Substitutions in a minibinder against Desulfovibrio GrdX

The starting design was a helical minibinder of 93 residues that rested against the GrdX protein of Desulfovibrio mainly through its first and fourth helices. All structures and binding changes here were computed rather than measured, and reflect how a predictive model judged each variant's interface.

Target sequence: MAGRAILITNNPSFPSRVPAGVDVLLLDGGARDALTMARDRVHQGWRLANHPLYGNFRPHQQPYRSLLLLPPSPSGTVDSDSLHFLEEALQLYQSPAAKVRQSLPGDLPEAMRRDCALLDCELLKATLESLH

Starting design: SFIEKGKKLKKIIMRVKYFTIQKPDQITASSYEMSLEELFSEEELEELEEVFDELMAGVDENTTEAEFIEVLKELIGEFVDLVEEFAAEEAAN

Computed backbone of the complex, before any changes:
């Protein structure tokens, strides 16, 4: 039985928008929380299918992050590229400037949350559609 | 069409970038609903439109979603650069 991909996200627009074969782990928190959970999965042998800094947004410019992970290979080895990309992203999100300016989705007006969520969904469409 | 989607996303990107770059302390439900003409000067809108038109020049009915998403990434990056420039000019005045 082939393993299923998982989308780790704080973007509530995704559960209704993912293709068959993708599970959604929707969390209630910030973008840093999604990145941390994705890193923990990579240590368990999962592999990133998208770059964690996609979309050319600085941390304060987008409250949502969505990380698509492919199930571990049969070898179960940790994917060093996935880990490197996630550690770089976490270093950016953990900087003092990012912590002071980073907003949670709940701190933003509803219209702005919808706009940011839509941009996030649009940026991931090709990656999600590439799955089987 | 991706041309129509690009026009919609352009407006969304402009609004998000204005508030996150120029007015991060003034984000409210009412301020976010202001028109783009209230947020940007006519000159600034023309500059943003010129960049948008240049980036979208190759987008047509044959454009794939992967190709459009690459255009979208470029659009976001170029708009960040412009809005930061606008903010720097406003601060100098």
């Amino acid at each position: 039985m082939a393993g299923r991909a998982i989308l780790i996200t704080n973007n509530p627009s995704f559960p209704s928008r993912v293709p068959a074969g993708v599970d959604v782990l929707l969390l209630d928190g910030g973008a840093r929380d999604a990145l941390t959970m994705a890193r923990d999965r990579v240590h368990q042998g999962w592999r990133l299918a998208n770059h964690p800094l996609y979309g050319n947004f600085r941390p304060h410019q987008q409250p949502y992050r969505s990380l698509l992970l492919l199930p571990p290979s049969p070898s179960g080895t940790v994917d060093s590229d996935s880990l490197h990309f996630l550690e770089e992203a976490l270093q950016l999100y953990q900087s003092p400037a990012a912590k002071v300016r980073q907003s949670l989705p709940g701190d933003l007006p509803e219209a702005m949350r919808r706009d940011c969520a839509l941009l996030d969904c649009e940026l991931l469409k090709a990656t999600l559609e590439s799955l089987h | 069409s991706f041309i129509e989607k690009g026009k919609k996303l352009k407006k969304i990107i402009m609004r998000v970038k204005y508030f996150t770059i120029q007015k991060p302390d003034q984000i409210t439900a009412s301020s976010y609903e202001m028109s783009l003409e209230e947020l940007f000067s006519e000159e600034e809108l023309e500059e943003l439109e010129e960049v948008f038109d240049e980036l979208m020049a190759g987008v047509d009915e044959n454009t794939t979603e992967a190709e459009f998403i690459e255009v979208l990434k470029e659009l976001i990056g170029e708009f960040v650069d412009l809005v930061e420039e606008f903010a720097a000019e406003e601060a100098a005045n």

On helix 1, the binder's Leu9, Ile12, Ile13 and Val16 lay along the target helix spanning Asp115 to Glu122. Binder Lys5 paired with target Glu122, while binder Lys17 and Thr20 reached target Gln61. The binder's Ile27, in a loop, and Tyr32, on helix 2, covered the area around target Met112. On helix 4, binder Ile69, Leu72 and Ile76 gathered around target Leu123, and binder Lys73 and Glu84 met the target loop carrying Asn56 and Arg58. Each variant was built on the best design so far, called the parent.

The first variant put arginine in place of the binder's Lys8 and leucine in place of Ile21, helix 1 residues that grazed target Leu118 and Gln61, respectively. Predicted binding was about the same, and the parent was kept. Neither new side chain held a steady contact, suggesting that these marginal positions gained nothing from conservative exchanges.

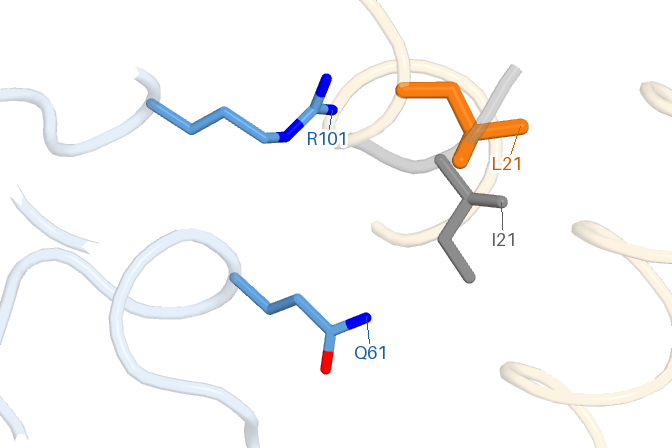
Leucine in place of Ile21 near target Gln61 and Arg101, with the old side chain gray, the new one orange and target residues blue. Each close-up shows one of several predicted models, with close polar atoms joined by dashes; the text follows the consensus of the predictions, so the two can differ.

Next came tyrosine in place of Glu84, which formed a salt bridge from helix 4 to target Arg58. This was predicted to diminish binding sharply, and it was set aside. The variant could not be placed on the target with confidence, so its contacts were unknown. Losing the charge pair may have contributed, as may the difficulty of fitting a bulky ring there.

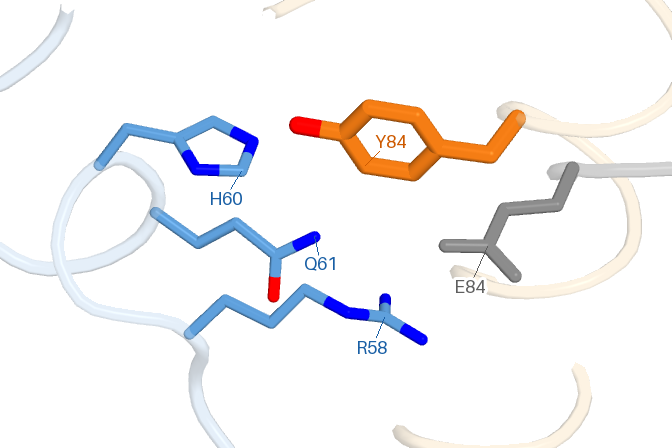
Tyrosine in place of Glu84, overlaid on the parent's pose, with target Arg58, His60 and Gln61.

Glutamate was tried in place of Lys73, a helix 4 residue with a backbone hydrogen bond to target Asn56. The substitution was predicted to boost binding, and this variant became the parent. Glu73 kept that bond, settled against target Gly55 and hydrogen bonded to its backbone. Glycine leaves the main chain accessible, and a carboxylate can accept a hydrogen bond where lysine's amine cannot, which probably explained the better fit.

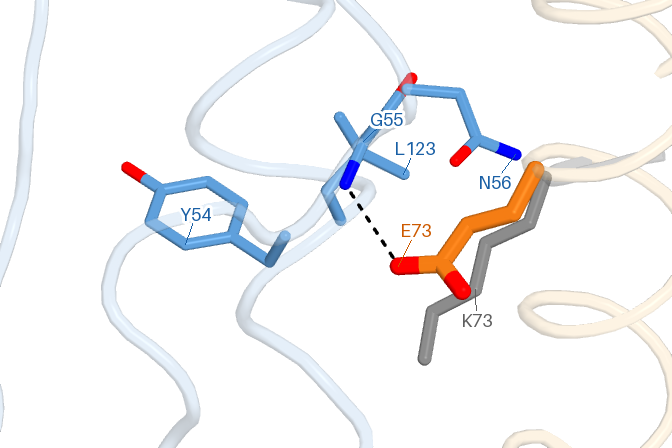
Glutamate in place of Lys73, with target Tyr54, Gly55, Asn56 and Leu123.

Methionine in place of Tyr32 was combined with serine in place of Glu73. The tyrosine had touched target Ala111, Met112 and Asp115, hydrogen bonding to the aspartate, while the glutamate held target Gly55 and Asn56. Together they were predicted to diminish binding, and neither was kept. Met32 still reached Ala111 and Met112 but lost Asp115, and Ser73 retained only the backbone bond to Asn56. Either missing polar contact could have been responsible.

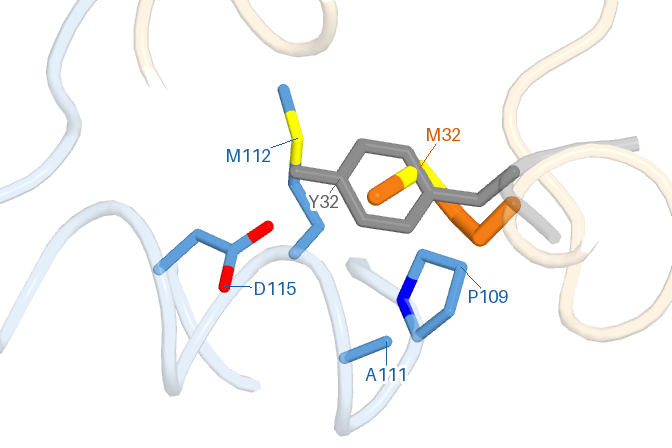
Methionine in place of Tyr32, with target Pro109, Ala111, Met112 and Asp115.

On helix 4, aspartate went in place of Ile76 and isoleucine in place of Glu84. Ile76 had nestled against target Gly55, Asn56, Phe57 and Leu123, and Glu84 had paired with target Arg58. The prediction was diminished binding, so the parent stayed. Asp76 only skimmed the target loop, and Ile84 found no steady partner. A charge beside nonpolar side chains and a missing salt bridge were both plausible costs, though this variant could not separate them.

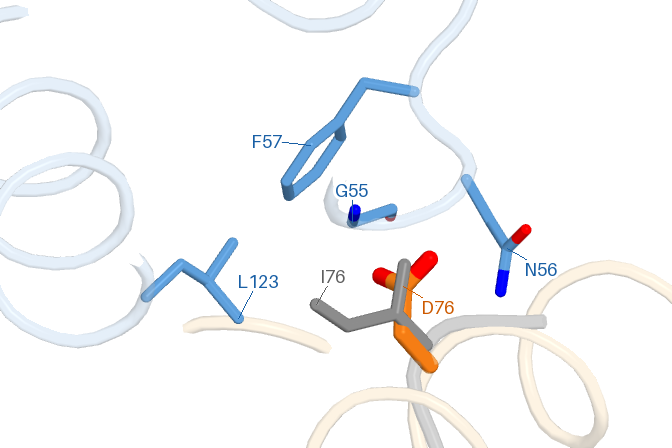
Aspartate in place of Ile76, with target Gly55, Asn56, Phe57 and Leu123.

Alanine was put in place of Glu50, a helix 3 residue with no lasting target contact. Binding was predicted to be essentially unchanged, and the substitution was dropped. Ala50 made no contact either, as expected for a position away from the interface.

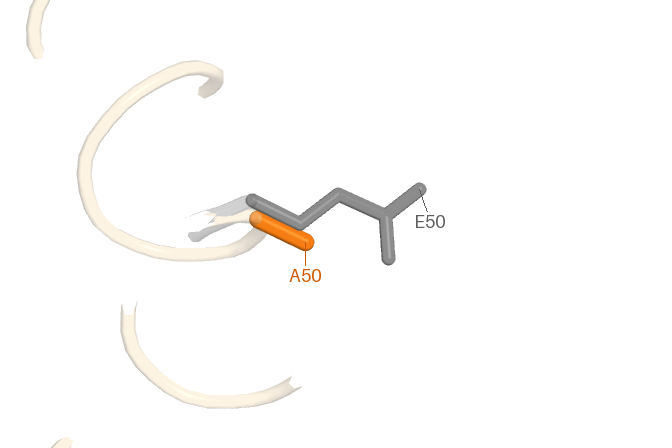
Alanine in place of Glu50, with no target residue near enough to be drawn.

Another variant carried glycine in place of Ile21 and isoleucine in place of Tyr32. In this parent, Ile21 leaned on target Gln61, and Tyr32 spanned target Ala111, Met112 and Asp115. The pair was predicted to diminish binding greatly and was discarded. Gly21 lost touch with the target, while Ile32 met target Pro109 and Met112 without bonding to Asp115. Both variants lacking Tyr32 had now lost that bond and fared worse, but each carried a second change. Here glycine may also have loosened helix 1.

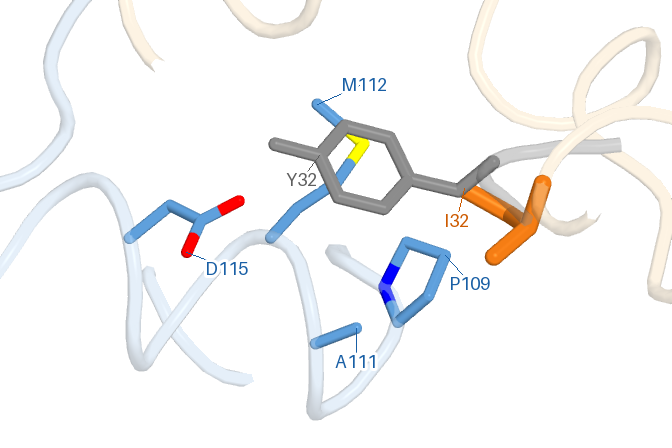
Isoleucine in place of Tyr32, with target Pro109, Ala111, Met112 and Asp115.

Helix 1 then received leucine in place of Lys17 and threonine in place of Ile21. The lysine had lain against target Phe57 and hydrogen bonded to target Gln61, which the isoleucine also touched. These substitutions were predicted to boost binding, and both joined Glu73 in the new parent. Leu17 packed against Phe57 and Gln61, and Thr21 took over the hydrogen bond. On helix 4, binder Val80 gained contact with Gln61, and binder Asp81 formed a salt bridge with target Arg58. The pair seemed to divide the work well, with a nonpolar group for the ring and a hydroxyl for the amide, although neither could be credited alone.

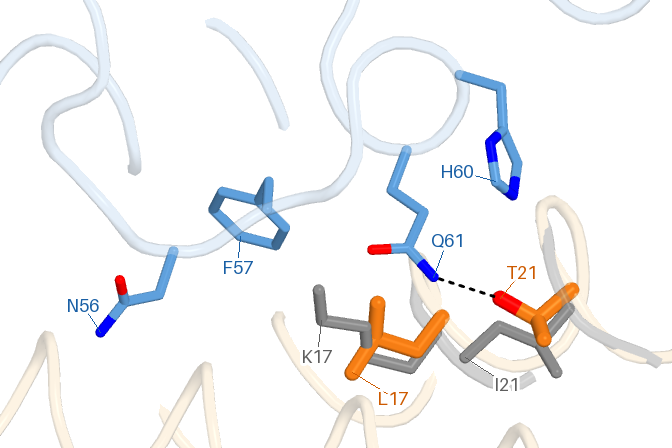
Leucine in place of Lys17 and threonine in place of Ile21, with target Asn56, Phe57, His60 and Gln61.

Glutamate went in place of Val80, which rested on target Arg58 and Gln61. Predicted binding held level, and the parent was retained. Glu80 still touched Gln61 and formed a salt bridge with Arg58, but binder Asp81 lost its own bridge to that arginine. The new acid appeared to exchange one charge pair for another.

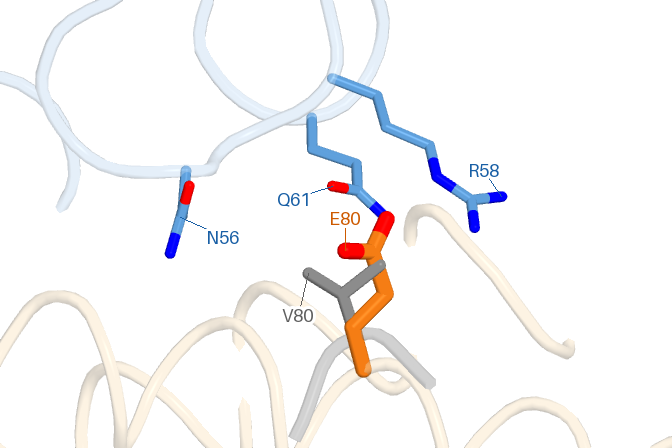
Glutamate in place of Val80, with target Asn56, Arg58 and Gln61.

Asparagine was tried in place of Ile76, the helix 4 side chain between target Leu123 and the loop residues Gly55, Asn56 and Phe57. Little change in binding was predicted, and isoleucine stayed. Asn76 hydrogen bonded to the Gly55 backbone and still touched Phe57, which binder Ile13 and Val80 now also reached. These gains may have offset the lost packing on Leu123.

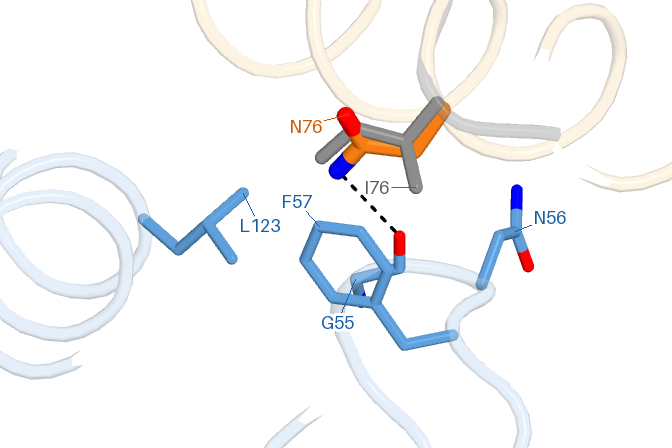
Asparagine in place of Ile76, with target Gly55, Asn56, Phe57 and Leu123.

Tryptophan in place of Phe19 on helix 1 came with glycine in place of Ala29 on helix 2. The old residues had only brushed target Met112 and Pro109, respectively. The variant was predicted to bind much like the parent and was not adopted. Both contacts remained faint, so the larger ring apparently found no more surface to cover.

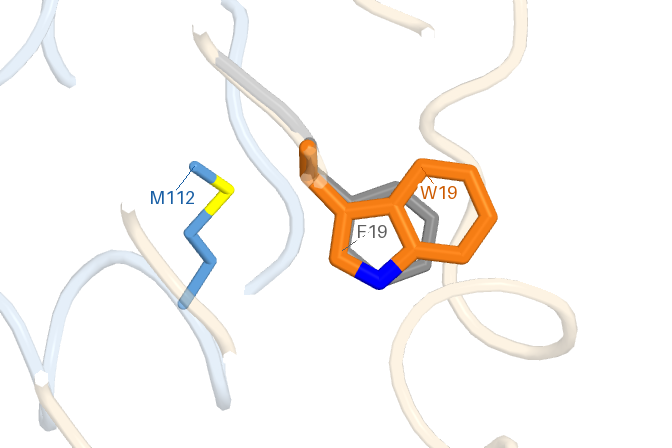
Tryptophan in place of Phe19, with target Met112.

Isoleucine was put in place of Val16, which faced target Cys116 from helix 1. This left predicted binding about where it was, and valine was kept. Ile16 touched target Asp115 as well as Cys116. There seemed to be room for the extra carbon, but little to gain from setting it beside a charged residue.

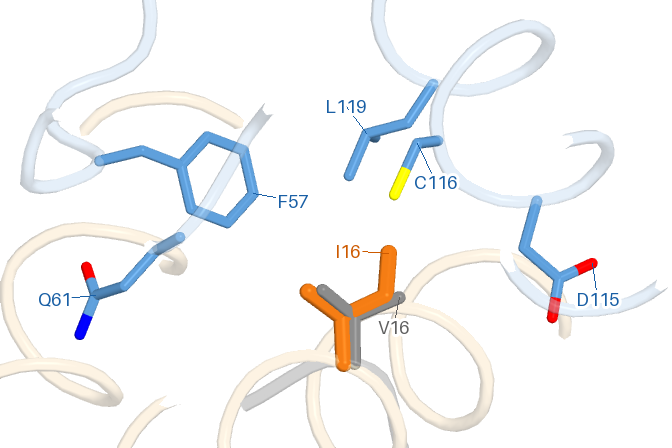
Isoleucine in place of Val16, with target Phe57, Gln61, Asp115, Cys116 and Leu119.

The next variant had leucine in place of Glu74 and alanine in place of Ile76, both on helix 4. Glu74 had scarcely reached target Asn56, whereas Ile76 contacted target Gly55, Asn56, Phe57 and Leu123. No appreciable change in binding was predicted, and the parent stood. Leu74 remained peripheral, and Ala76 kept only Phe57. Binder Ile13 and Val80 again picked up that ring, and binder Thr20 met target His60, so neighbors may have compensated for the smaller side chain.

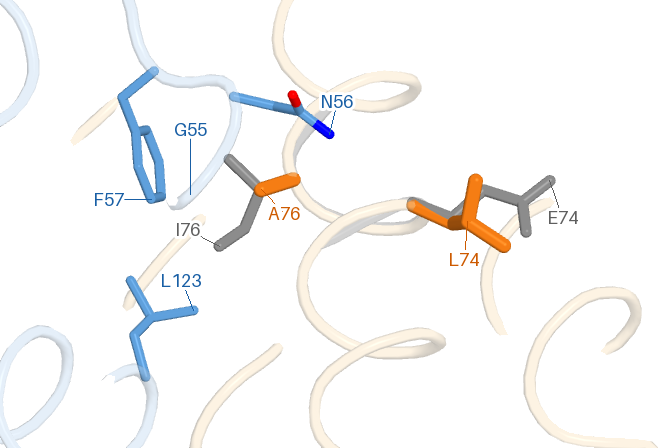
Alanine in place of Ile76 and leucine in place of Glu74, with target Gly55, Asn56, Phe57 and Leu123.

Arginine in place of Lys8 was paired with aspartate in place of Glu65. Lys8 had grazed target Leu118, while Glu65, on helix 4, lay against target Lys125 and Ala126, near the like charges of target Glu122 and Glu129. Modelled binding was similar, and neither substitution was carried forward. Arg8 stayed marginal. The shorter Asp65 drew clear of Glu122 but remained near Glu129 and gave up its packing, perhaps cancelling any relief.

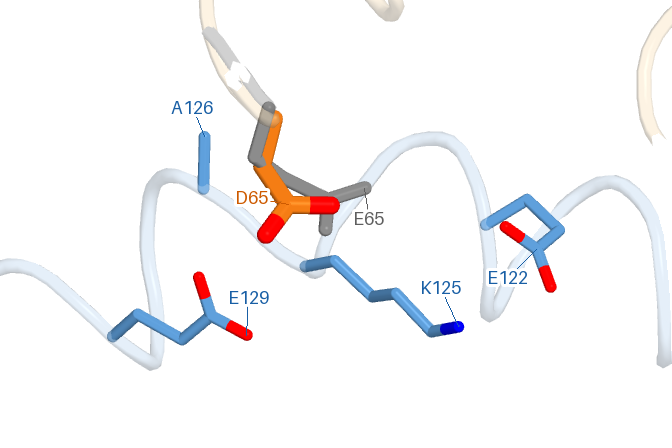
Aspartate in place of Glu65, with target Glu122, Lys125, Ala126 and Glu129.

Glutamine went in place of Arg15, which lightly touched target Asp115 from helix 1, and proline in place of Asp81, a helix 4 partner of target Arg58. The pair was predicted neither to boost nor to diminish binding noticeably, and the parent remained. Neither new residue held a steady contact. The Asp81 salt bridge looked dispensable, possibly because binder Glu84 still engaged Arg58. The contacts did not explain why a helical proline was tolerated.

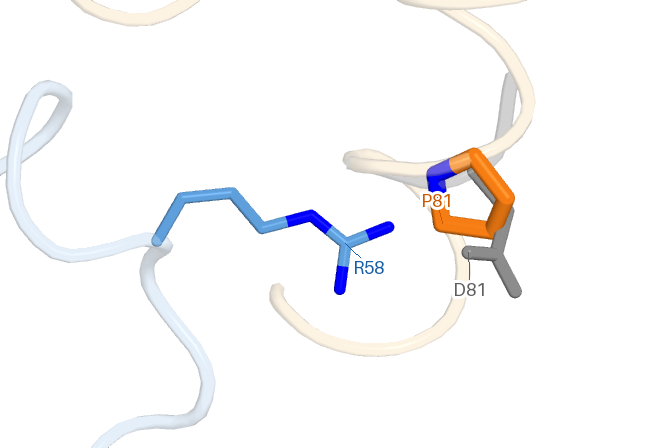
Proline in place of Asp81, with target Arg58.

Arginine was tried in place of Leu72, which sat against target Leu123 from helix 4. Binding was expected to stay about the same, so leucine was retained. Arg72 kept that contact and hydrogen bonded to the backbone of target Glu122, while binder Leu9 lost target Leu119. Arginine's long aliphatic stem probably stood in for leucine, with gains and losses nearby balancing out.

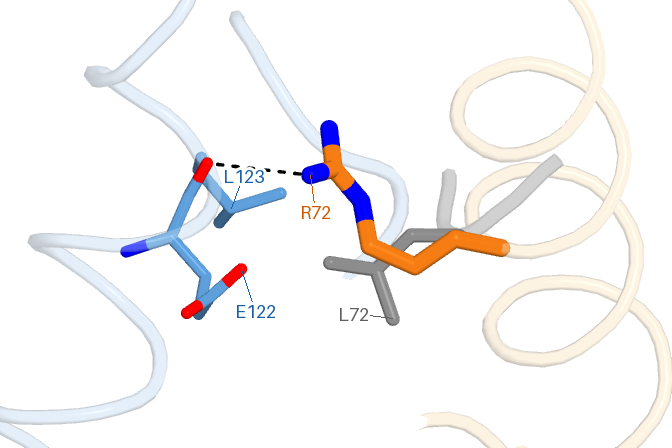
Arginine in place of Leu72, with target Glu122 and Leu123.

Methionine in place of Lys10 accompanied threonine in place of Ile69. Lys10, on helix 1, had no steady partner, and Ile69, on helix 4, touched target Leu123. The prediction showed no clear shift in binding, and both were dropped. Met10 stayed off the interface and Thr69 still met Leu123, suggesting that a smaller branched side chain sufficed.

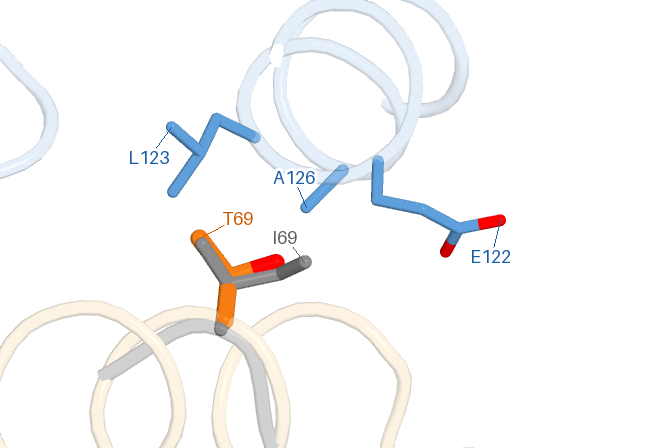
Threonine in place of Ile69, with target Glu122, Leu123 and Ala126.

Glutamine was put in place of Ile12, which lay across target Asp115 and Leu119 from helix 1. Predicted binding was comparable, and the parent was kept. Gln12 stayed against Asp115 and hydrogen bonded to it but lost Leu119, apparently an even trade of nonpolar packing for a polar bond.

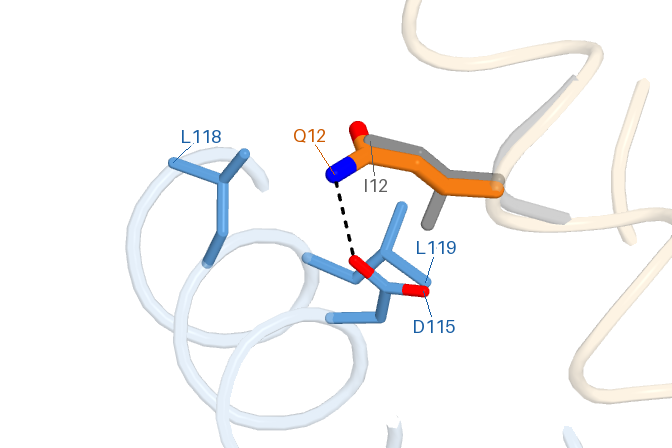
Glutamine in place of Ile12, with target Asp115, Leu118 and Leu119.

Isoleucine in place of Leu9 was combined with threonine in place of Ile69. Leu9 had contacted target Leu119 and Glu122 from helix 1, and Ile69 had contacted target Leu123. The pair was predicted to leave binding largely unaltered and was not kept. Ile9 held only Glu122, Thr69 retained Leu123, and binder Ile12 and Leu72 gained target Leu118 and Glu122, respectively. Small adjustments along the helices may have absorbed the change.

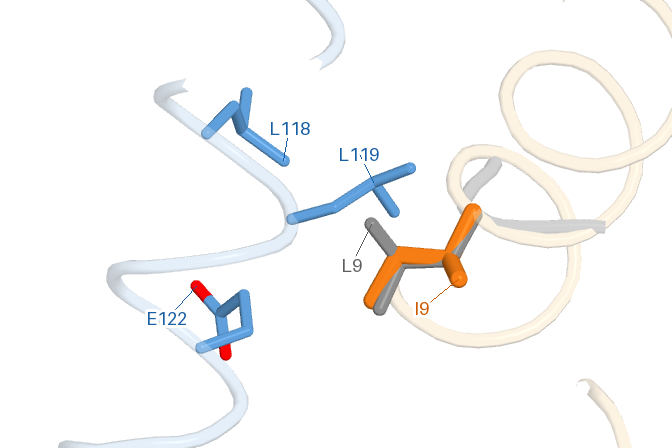
Isoleucine in place of Leu9, with target Leu118, Leu119 and Glu122.

The best design overall carried leucine in place of Lys17, threonine in place of Ile21 and glutamate in place of Lys73. Together these were predicted to boost binding greatly over the start, with a confidently modelled interface.

Final design: SFIEKGKKLKKIIMRVLYFTTQKPDQITASSYEMSLEELFSEEELEELEEVFDELMAGVDENTTEAEFIEVLEELIGEFVDLVEEFAAEEAAN

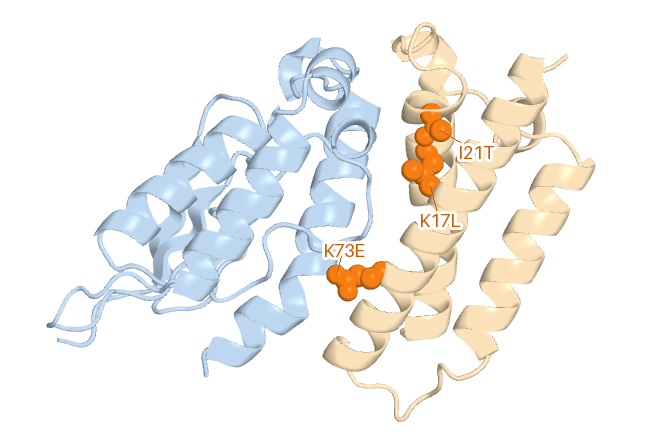
The final complex, with the target pale blue, the binder pale orange and the substituted Leu17, Thr21 and Glu73 side chains as orange spheres.

The predictions favored a binder that covered the target's nonpolar patch and met the polar groups around it. Binder positions 9, 12, 13 and 16 supplied aliphatic side chains along the helix bearing target Cys116 and Leu119, and positions 69, 72 and 76 did so around target Leu123. Several accepted smaller or polar replacements, though without predicted gain. The improvements came at the target stretch from Gly55 to Gln61, which favored glutamate at binder position 73 for the Gly55 backbone, and leucine at 17 together with threonine at 21 for Phe57 and Gln61.

The predictions also favored keeping tyrosine at binder position 32, able both to cover target Met112 and to bond to Asp115, and an acid at 84 facing target Arg58. Every variant that removed either fared worse, although only tyrosine at 84 was tested alone. Aspartate at binder position 76, glycine at 21 and serine at 73 appeared only in unfavorable pairs and so warrant caution. Peripheral substitutions, and new polar contacts that merely displaced existing ones, offered no predicted benefit.